# Mutations at the interface of an antibody Fv with a stress-response A/B barrel protein

The target is a stress-response A/B barrel domain-containing protein from Desulfovibrionaceae.

Target sequence: MLKHIVWWTLKDEAEGATGAENGRKMLEMLRGLEGRIPSLRSIDVSMEFLGSTTEPCQIILLSTHDDAEGLKAYAEHPEHMKCVEFIKKIVASRKAIDFIV

Starting Fv, numbered sequentially along each chain: VH: DVQLQESGPSLVKPSQTLSLTCSVTGDSVTSSAWSWIRKFPGNRLEYMGYVTRLGLTGYNPSLKSRISITRDTSKNQYYLDLNSVTTEDTATYYCANLNTGYWGQGTLVTVSA VL: DIVLTQSPATLSVTPGNSVSLSCRASQSINKNLHWYQQKSHESPRLLIKYASKLVSGIPSRFSGSGSGTDFTLSINSVETEDFGMYFCQQVAQLPFTFGGGTKLEIK

This is the structural model for those sequences.
């Protein structure tokens, strides 16, 4: 089982909207990927952070895949690429960790 | 072992709602996305739709006004409702998990007056 | 909808020989293609995912190749338990359409 964690910060304004408005749209788009991408076993997305958070982060994703080939299939999937096209326009920073359990 | 088993009526009258149950064992219905697929006479397969871990759904556009996929997490089941059926809905109906590749045995539903 | 065209409709083979089954998509689906086997009175069995990934527990005589619009399922040294129907399915966009199938039968 491979876990894929990505966290982002957002531009204050982009695409005619605030970072908060864009983040909510991004969250809904990413949550909609489950069921549309068979290599995506699960996806969890949140914009709700506890005060114990130390990293700059406005939206976080945790997805699960069978293995590296499954992650690649997810990354290259047309539905995922539609999300990437929007995310590129609104994101200020991105960090990712991929690990096996 | 994950197993899926379809259940429901084998005969439904035109204009009624076709309702099927998929019972899942060996896994939780809340741990994955689950699909309905049907096979018509003549070996034509049609993807019908899915329900996700969080209850989101996605449907084949050709069925969008007639189809509903729901689940009951306490029974570890998910369901297909297909409204306003015609004889063209006669098929073998399968529940399936596209992530794992597991399918149920299928159940034949005949739509006939 | 993305149309998948499988050919040939029927393929007759002597056990021990090798075969290739074709699936062609009406538009590019990258590698988003799965292959299934379905024997009489059984449910479909997933053989290959993402065009070329062999599913755990499937014999290594099965392999898949292709990307974009043209895909091939190959069976090296066909065994008697391999006879049946084979379907491709695209998983690039909803609805996840299937091909019409290829029947593999004994020559």
């Amino acid at each position: 089982m491979l876990k894929h964690i990505v966290w982002w910060t957002l531009k204050d304004e982009a695409e005619g909207a605030t970072g908060a408005e864009n983040g909510r749209k991004m969250l809904e788009m990413l949550r909609g990927l489950e069921g549309r991408i068979p290599s995506l076993r699960s996806i969890d997305v949140s914009m709700e952070f506890l005060g114990s958070t130390t990293e700059p982060c406005q939206i976080i994703l945790l997805s699960t895949h069978d293995d590296a080939e499954g992650l690649k299939a997810y990354a290259e999937h047309p539905e995922h690429m539609k999300c990437v096209e929007f995310i590129k326009k609104i994101v200020a920073s991105r960090k990712a960790i991929d690990f096996i359990v | 072992d994950v197993q899926l088993q379809e259940s429901g009526p084998s005969l439904v009258k035109p204009s009624q709602t076709l309702s099927l149950t998929c019972s899942v064992t060996g896994d939780s219905v809340t741990s994955s996305a689950w699909s309905w697929i049907r096979k018509f006479p003549g070996n034509r397969l049609e993807y019908m739709g899915y329900v996700t871990r969080l209850g989101l759904t996605g449907y084949n556009p050709s069925l969008k006004s007639r189809i509903s996929i729901t689940r009951d997490t306490s029974k570890n089941q998910y369901y297909l409702d297909l409204n306003s059926v015609t004889t063209e809905d006669t098929a073998t109906y399968y529940c399936a998990n596209l992530n794992t590749g597991y399918w149920g045995q299928g159940t034949l539903v005949t739509v006939s007056a | 909808d993305i149309v998948l065209t499988q050919s040939p409709a029927t393929l007759s083979v002597t056990p021990g020989n090798s075969v290739s089954l074709s699936c062609r998509a009406s538009q590019s689906i990258n590698k988003n293609l799965h292959w299934y086997q379905q024997k009489s009175h059984e449910s479909p069995r997933l053989l290959i995912k993402y065009a070329s990934k062999l599913v755990s527990g499937i014999p290594s005589r099965f392999s898949g190749s292709g990307s974009g619009t043209d895909f091939t399922l190959s069976i090296n040294s066909v065994e008697t338990e391999d006879f049946g129907m084979y379907f491709c399915q695209q998983v690039a966009q909803l609805p996840f359409t299937f091909g019409g199938g290829t029947k593999l039968e004994i020559k």

All structures and outcomes described here are computational predictions of the binding interface, not measurements.

## Heavy-chain A to H at position 33 and light-chain N to V at position 32

Following these mutations, the complex is predicted to be less stable than the starting one. Heavy-chain A33 in CDR-H1 only grazes target E34 and G35, whereas histidine packs against G35 and P38 and hydrogen bonds to the P38 backbone. Light-chain V32 in CDR-L1 settles against target H77.

However, heavy-chain N99 loses its own bond to that backbone, heavy-chain Y50 its hydrogen bond to target R36, and light-chain K53 its salt bridge to target E69. The new contacts seem to displace better ones, though neither mutation can be blamed alone. The starting design remains the current lead.

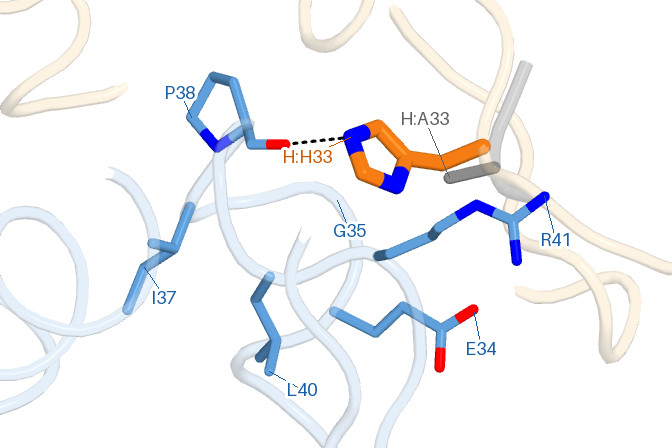
Heavy-chain A to H at position 33 near target E34, G35 and P38, with the old side chain gray, the new one orange and target residues blue. Throughout, dashed lines are the polar contacts of just the one model drawn; a bond that most other predictions lack is treated as absent in the text.

## Heavy-chain R to I at position 53 and light-chain K to F at position 53

Relative to the current lead, this pair is predicted to be highly detrimental to binding. Heavy-chain R53 in CDR-H2 forms salt bridges with target E34 and D44 and hydrogen bonds to the I43 backbone. Light-chain K53 in CDR-L2 pairs with target D67 and E69. Hydrophobic replacements cannot complement these acidic patches, which may be why the design cannot be placed reliably on the target. It is discarded.

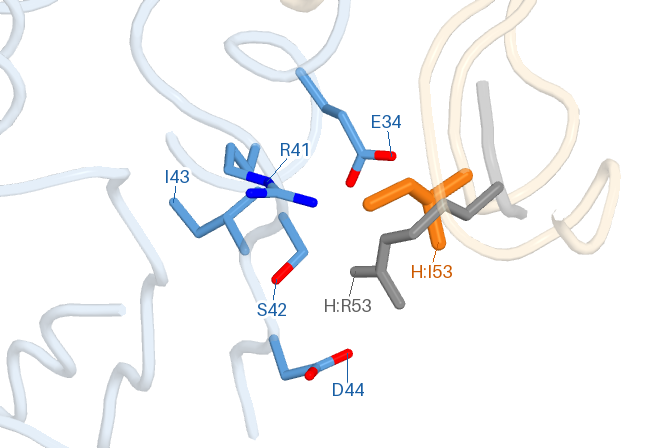
Heavy-chain R to I at position 53, overlaid on the earlier design's pose, with target E34, I43 and D44.

## Heavy-chain N to F at position 99

The binder receives a phenylalanine in CDR-H3, with no net effect on predicted binding. Heavy-chain N99 hydrogen bonds to the target P38 backbone and rests against R41, while the ring lies across target S39, L40, R41 and D66. Broader packing apparently offsets the lost bond, and the lead keeps asparagine.

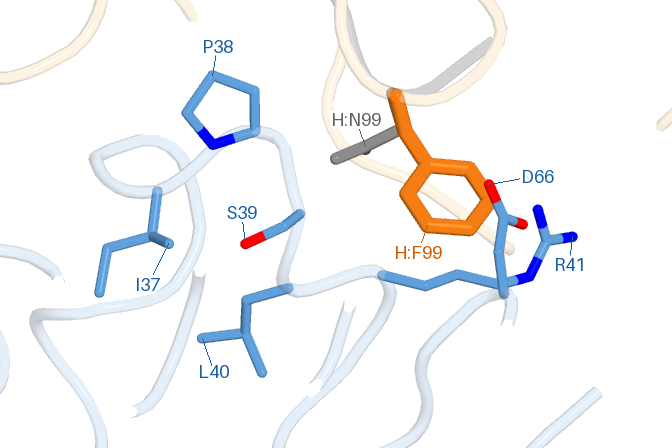
Heavy-chain N to F at position 99, with target P38 to R41 and D66.

## Heavy-chain S to P at position 32 and Y to W at position 50

In the computational screen, these mutations are predicted to weaken binding greatly. Heavy-chain S32 in CDR-H1 hardly reaches target E34, but heavy-chain Y50 in CDR-H2 packs against target G35 and R36 and hydrogen bonds to the latter. No dependable model of the new complex emerges. Proline may distort its loop, or tryptophan may be too bulky, and neither is kept.

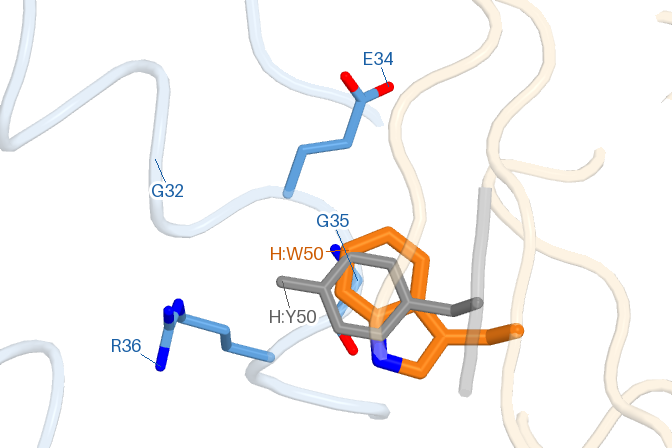
Heavy-chain Y to W at position 50, with target E34, G35 and R36.

## Heavy-chain T to H at position 52

This mutation sharply weakens predicted binding. Heavy-chain T52 in CDR-H2 sits against target E34, and a larger ring might crowd that contact or disturb the neighbouring heavy-chain R53. The design's binding geometry is too uncertain to confirm this, and threonine stays.

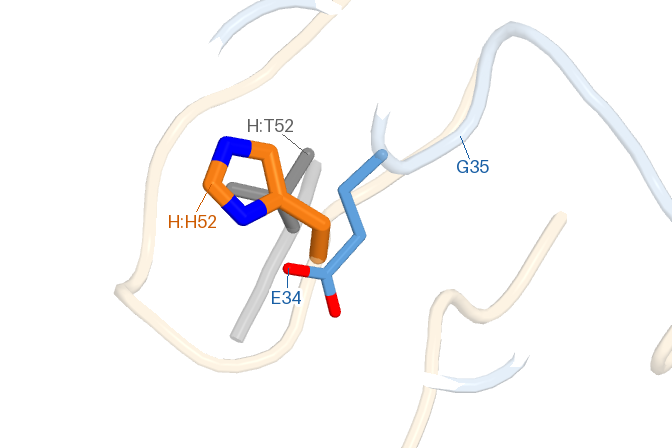
Heavy-chain T to H at position 52, with target E34 and G35.

## Heavy-chain L to R at position 56

Following this mutation, the modelled complex is more stable. Heavy-chain L56 in CDR-H2 merely brushes target R31, whereas arginine reaches target E28 and forms a salt bridge. It also brings positive charge near R31, but the attraction appears to outweigh that repulsion. This design becomes the current lead.

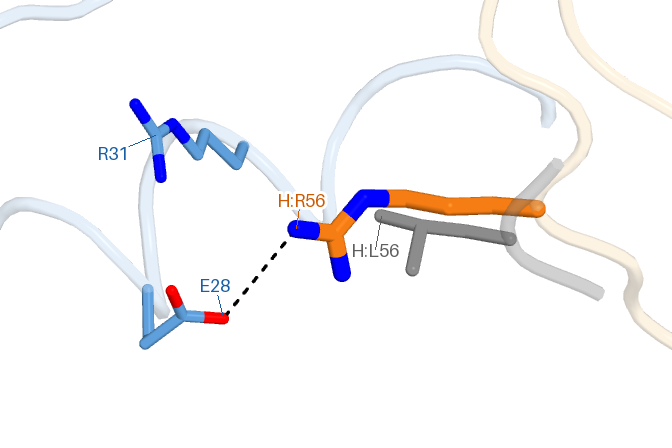
Heavy-chain L to R at position 56, with target E28 and R31.

## Heavy-chain Y to N at position 50 and R to V at position 53

Compared with the current lead, this pair is expected to be very harmful to binding. Asparagine removes the ring that lies against target G35 and R36, and valine removes the charge that pairs with target E34 and D44. With so much of CDR-H2's contact chemistry gone, no trustworthy arrangement of the complex is found. The lead stands.

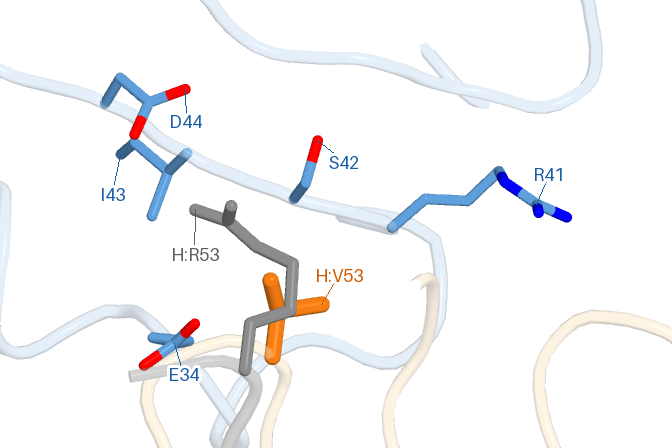
Heavy-chain R to V at position 53, with target E34, S42 and D44.

## Heavy-chain N to H at position 99

Histidine enters CDR-H3, and no net change in predicted binding follows. It preserves asparagine's hydrogen bond to the target P38 backbone and its packing against R41, and adds hydrogen bonds to target R41 and D66. These may do little more than replace bonds to water. The mutation is not adopted.

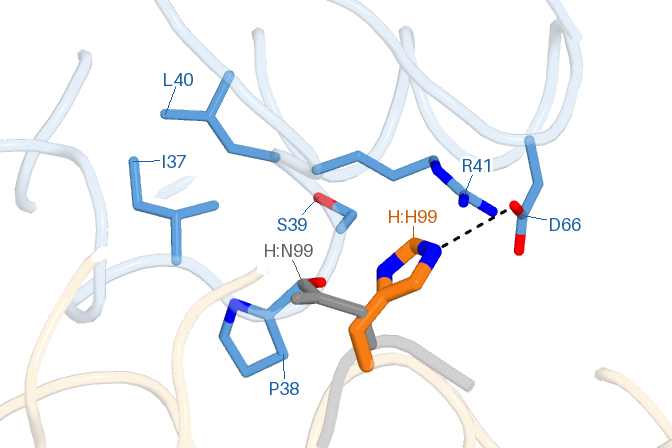
Heavy-chain N to H at position 99, with target P38, R41 and D66.

## Heavy-chain Y to M at position 50

The screen predicts much weaker binding for this mutation. Methionine still touches target G35 but loses tyrosine's packing against R36. The rest of CDR-H2 adjusts: heavy-chain T52 and L54 gain hydrogen bonds to target E34, while heavy-chain R53 stops packing against it and heavy-chain R56 loses its salt bridge to target E28. The rigid ring may therefore help position the whole loop, and it is retained.

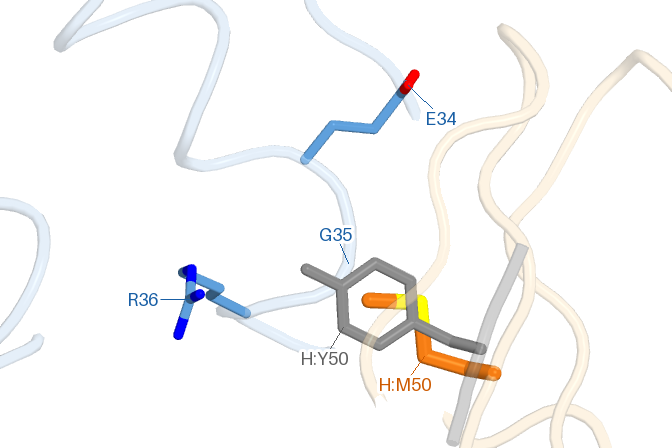
Heavy-chain Y to M at position 50, with target E34, G35 and R36.

## Heavy-chain Y to N at position 50

On its own, this mutation weakens predicted binding. Asparagine hydrogen bonds to the target G35 backbone but gives up the packing against G35 and R36, and heavy-chain L98 no longer packs against target P38. The salt bridge from heavy-chain R56 survives, perhaps explaining why the penalty is smaller than with methionine. The lead is unchanged.

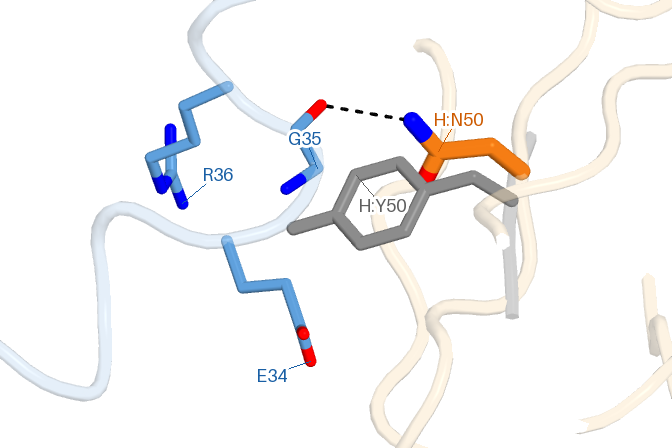
Heavy-chain Y to N at position 50, with target E34, G35 and R36.

## Light-chain A to H at position 92

With this mutation, the complex is computed to be less stable. Light-chain A92 in CDR-L3 skims target H77, P78 and E79. Histidine packs against P78 and bonds to H77 through its own backbone, while light-chain L94 and F96 gain packing against target R36 and P38, respectively. These gains do not explain the result, and alanine stays.

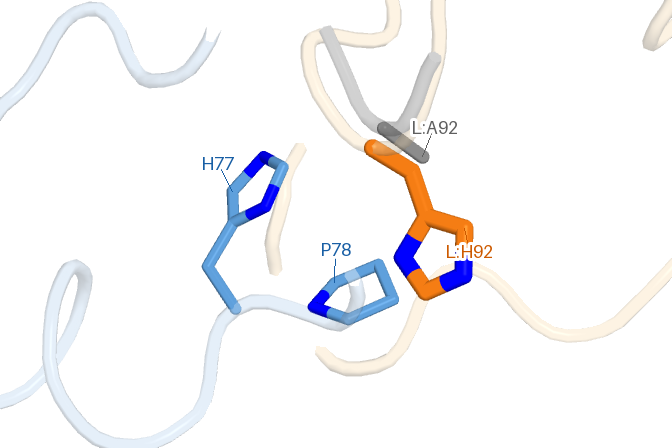
Light-chain A to H at position 92, with target H77 and P78.

## Heavy-chain A to V at position 33 and light-chain N to L at position 30

Relative to the current lead, this pair is predicted to benefit binding. Both original residues make only glancing contact. Heavy-chain V33 now packs against target E34 and G35, and light-chain L30 in CDR-L1 against the nonpolar ring of target P78. Light-chain L94 and F96 also gain packing against target R36 and P38. Modest hydrophobic side chains plausibly fill spare space, though their separate contributions are unknown. Both are carried forward.

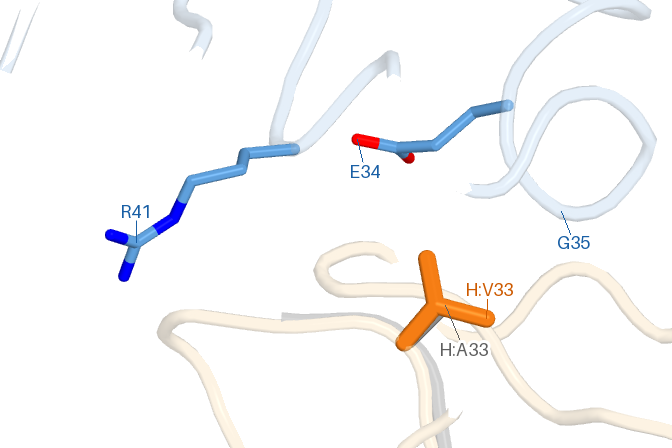
Heavy-chain A to V at position 33, with target E34, G35 and R41.

## Light-chain A to L at position 92 and L to P at position 94

The binder is changed at these CDR-L3 positions, and a large predicted impairment follows. Light-chain A92 by now packs against target P78, and leucine adds packing and a backbone hydrogen bond to H77. Light-chain P94 maintains contact with target R36. Yet light-chain V91 loses its backbone bond to target H77, heavy-chain L98 its packing against target P38, and heavy-chain R56 its salt bridge. Losses across both chains suggest that a reshaped loop shifts the Fv. Neither mutation is kept.

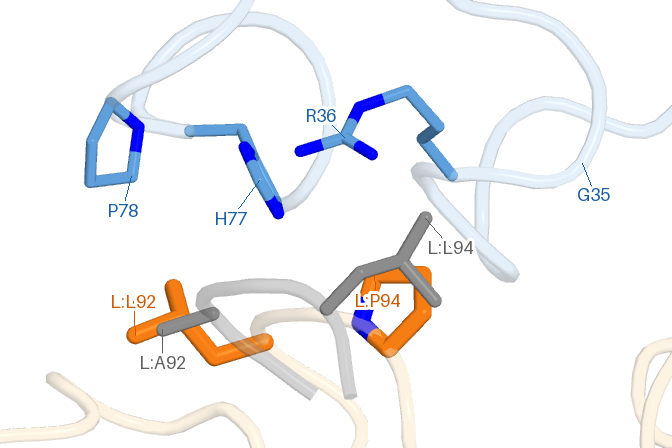
Light-chain A to L at position 92 and L to P at position 94, with target R36, H77 and P78.

## Heavy-chain L to F at position 98

In the screen, this mutation is predicted to strengthen binding. Heavy-chain L98 in CDR-H3 packs only against target P38, whereas phenylalanine extends along G35, R36, I37 and P38. Heavy-chain N99 also gains a hydrogen bond to the target L40 backbone. The broad ring seems to fit this loop well enough to outweigh the packing that light-chain L94 and F96 lose at target R36 and P38. This design becomes the current lead.

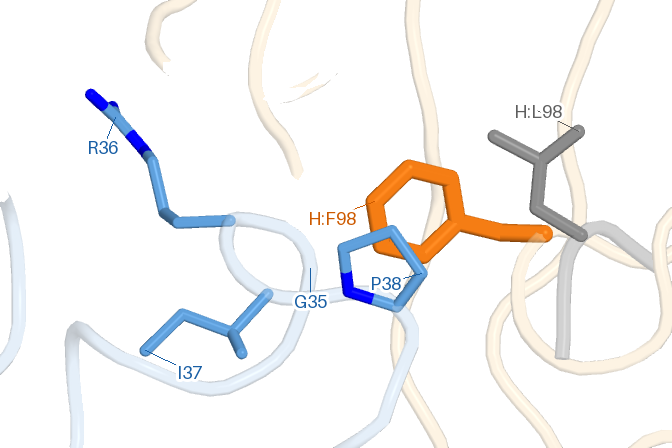
Heavy-chain L to F at position 98, with target G35 to P38.

## Heavy-chain R to K at position 53

This mutation weakens computed binding. Lysine retains the packing against target E34 and S42 but loses the salt bridges to E34 and D44 and the hydrogen bond to the I43 backbone. Charge alone appears insufficient, probably because arginine's branched guanidinium group can span partners that a single amine cannot. Arginine remains.

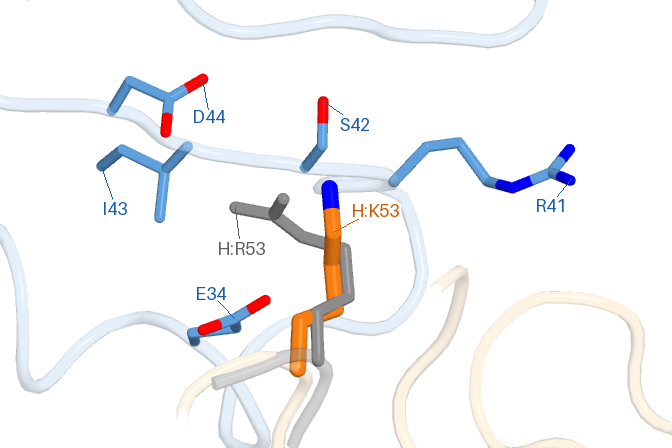
Heavy-chain R to K at position 53, with target E34, S42, I43 and D44.

## Light-chain F to Y at position 96

After this mutation, the predicted complex is less stable. Light-chain F96 in CDR-L3 lies against target R36, and tyrosine exchanges that contact for a hydrogen bond to the G35 backbone. Heavy-chain R56 also loses its salt bridge to target E28. Accommodating the hydroxyl may cost more than its bond returns, and phenylalanine is kept.

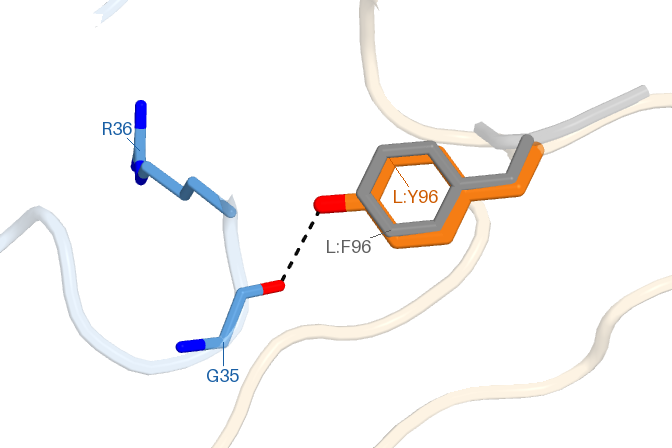
Light-chain F to Y at position 96, with target G35 and R36.

## Light-chain V to M at position 91

Against the current lead, this mutation is expected to be neutral for binding. Either CDR-L3 residue packs against target P38 and bonds to target H77 through its own backbone, which may explain the tolerance. Heavy-chain Y50 gains packing against target R36, while light-chain K49 loses its salt bridge to target D66. The lead keeps valine.

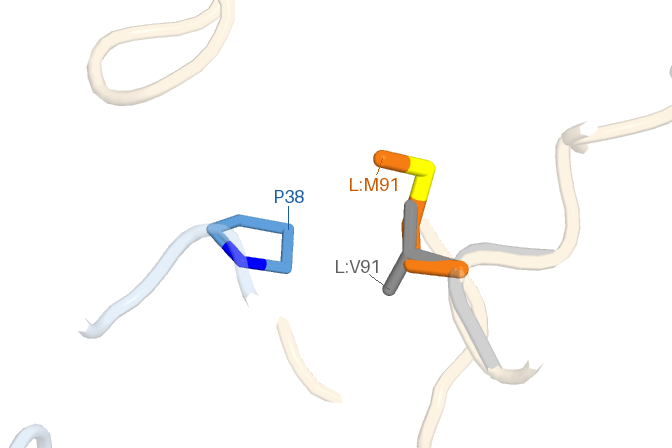
Light-chain V to M at position 91, with target P38.

## The resulting design and what the predictions favor

The best design overall combines heavy-chain A to V at position 33, L to R at position 56 and L to F at position 98 with light-chain N to L at position 30. It is predicted to bind far better than the starting Fv, and its interface is modelled with confidence.

Final sequence: VH: DVQLQESGPSLVKPSQTLSLTCSVTGDSVTSSVWSWIRKFPGNRLEYMGYVTRLGRTGYNPSLKSRISITRDTSKNQYYLDLNSVTTEDTATYYCANFNTGYWGQGTLVTVSA VL: DIVLTQSPATLSVTPGNSVSLSCRASQSILKNLHWYQQKSHESPRLLIKYASKLVSGIPSRFSGSGSGTDFTLSINSVETEDFGMYFCQQVAQLPFTFGGGTKLEIK

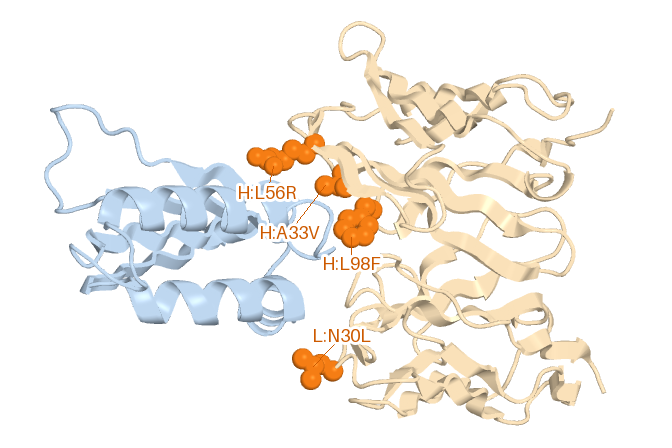
The whole final complex, with the target pale blue, the binder pale orange and side chains that differ from the start as orange spheres.

The predictions favor aromatic rings against the target loop from G35 to P38, supplied by heavy-chain Y50 and F98 and light-chain F96. Around this loop, they favor positive residues facing acidic ones: arginine specifically at heavy-chain position 53 for target E34 and D44, and arginine at heavy-chain position 56 for target E28. Light-chain K49 and K53 likewise meet target D66, D67 and E69, although neither is tested alone.

Moderate hydrophobic side chains at heavy-chain position 33 and light-chain position 30 are favored as a pair. Heavy-chain position 99 accepts asparagine, histidine or phenylalanine, and light-chain position 91 accepts valine or methionine.

The predictions disfavor replacing heavy-chain Y50 or R53, placing histidine at heavy-chain position 52, enlarging light-chain A92, and adding a hydroxyl to light-chain F96. On this target, they tend to reward extending a marginal contact while the established salt bridges and aromatic packing stay in place, and an extra hydrogen bond alone is no assurance of better predicted binding.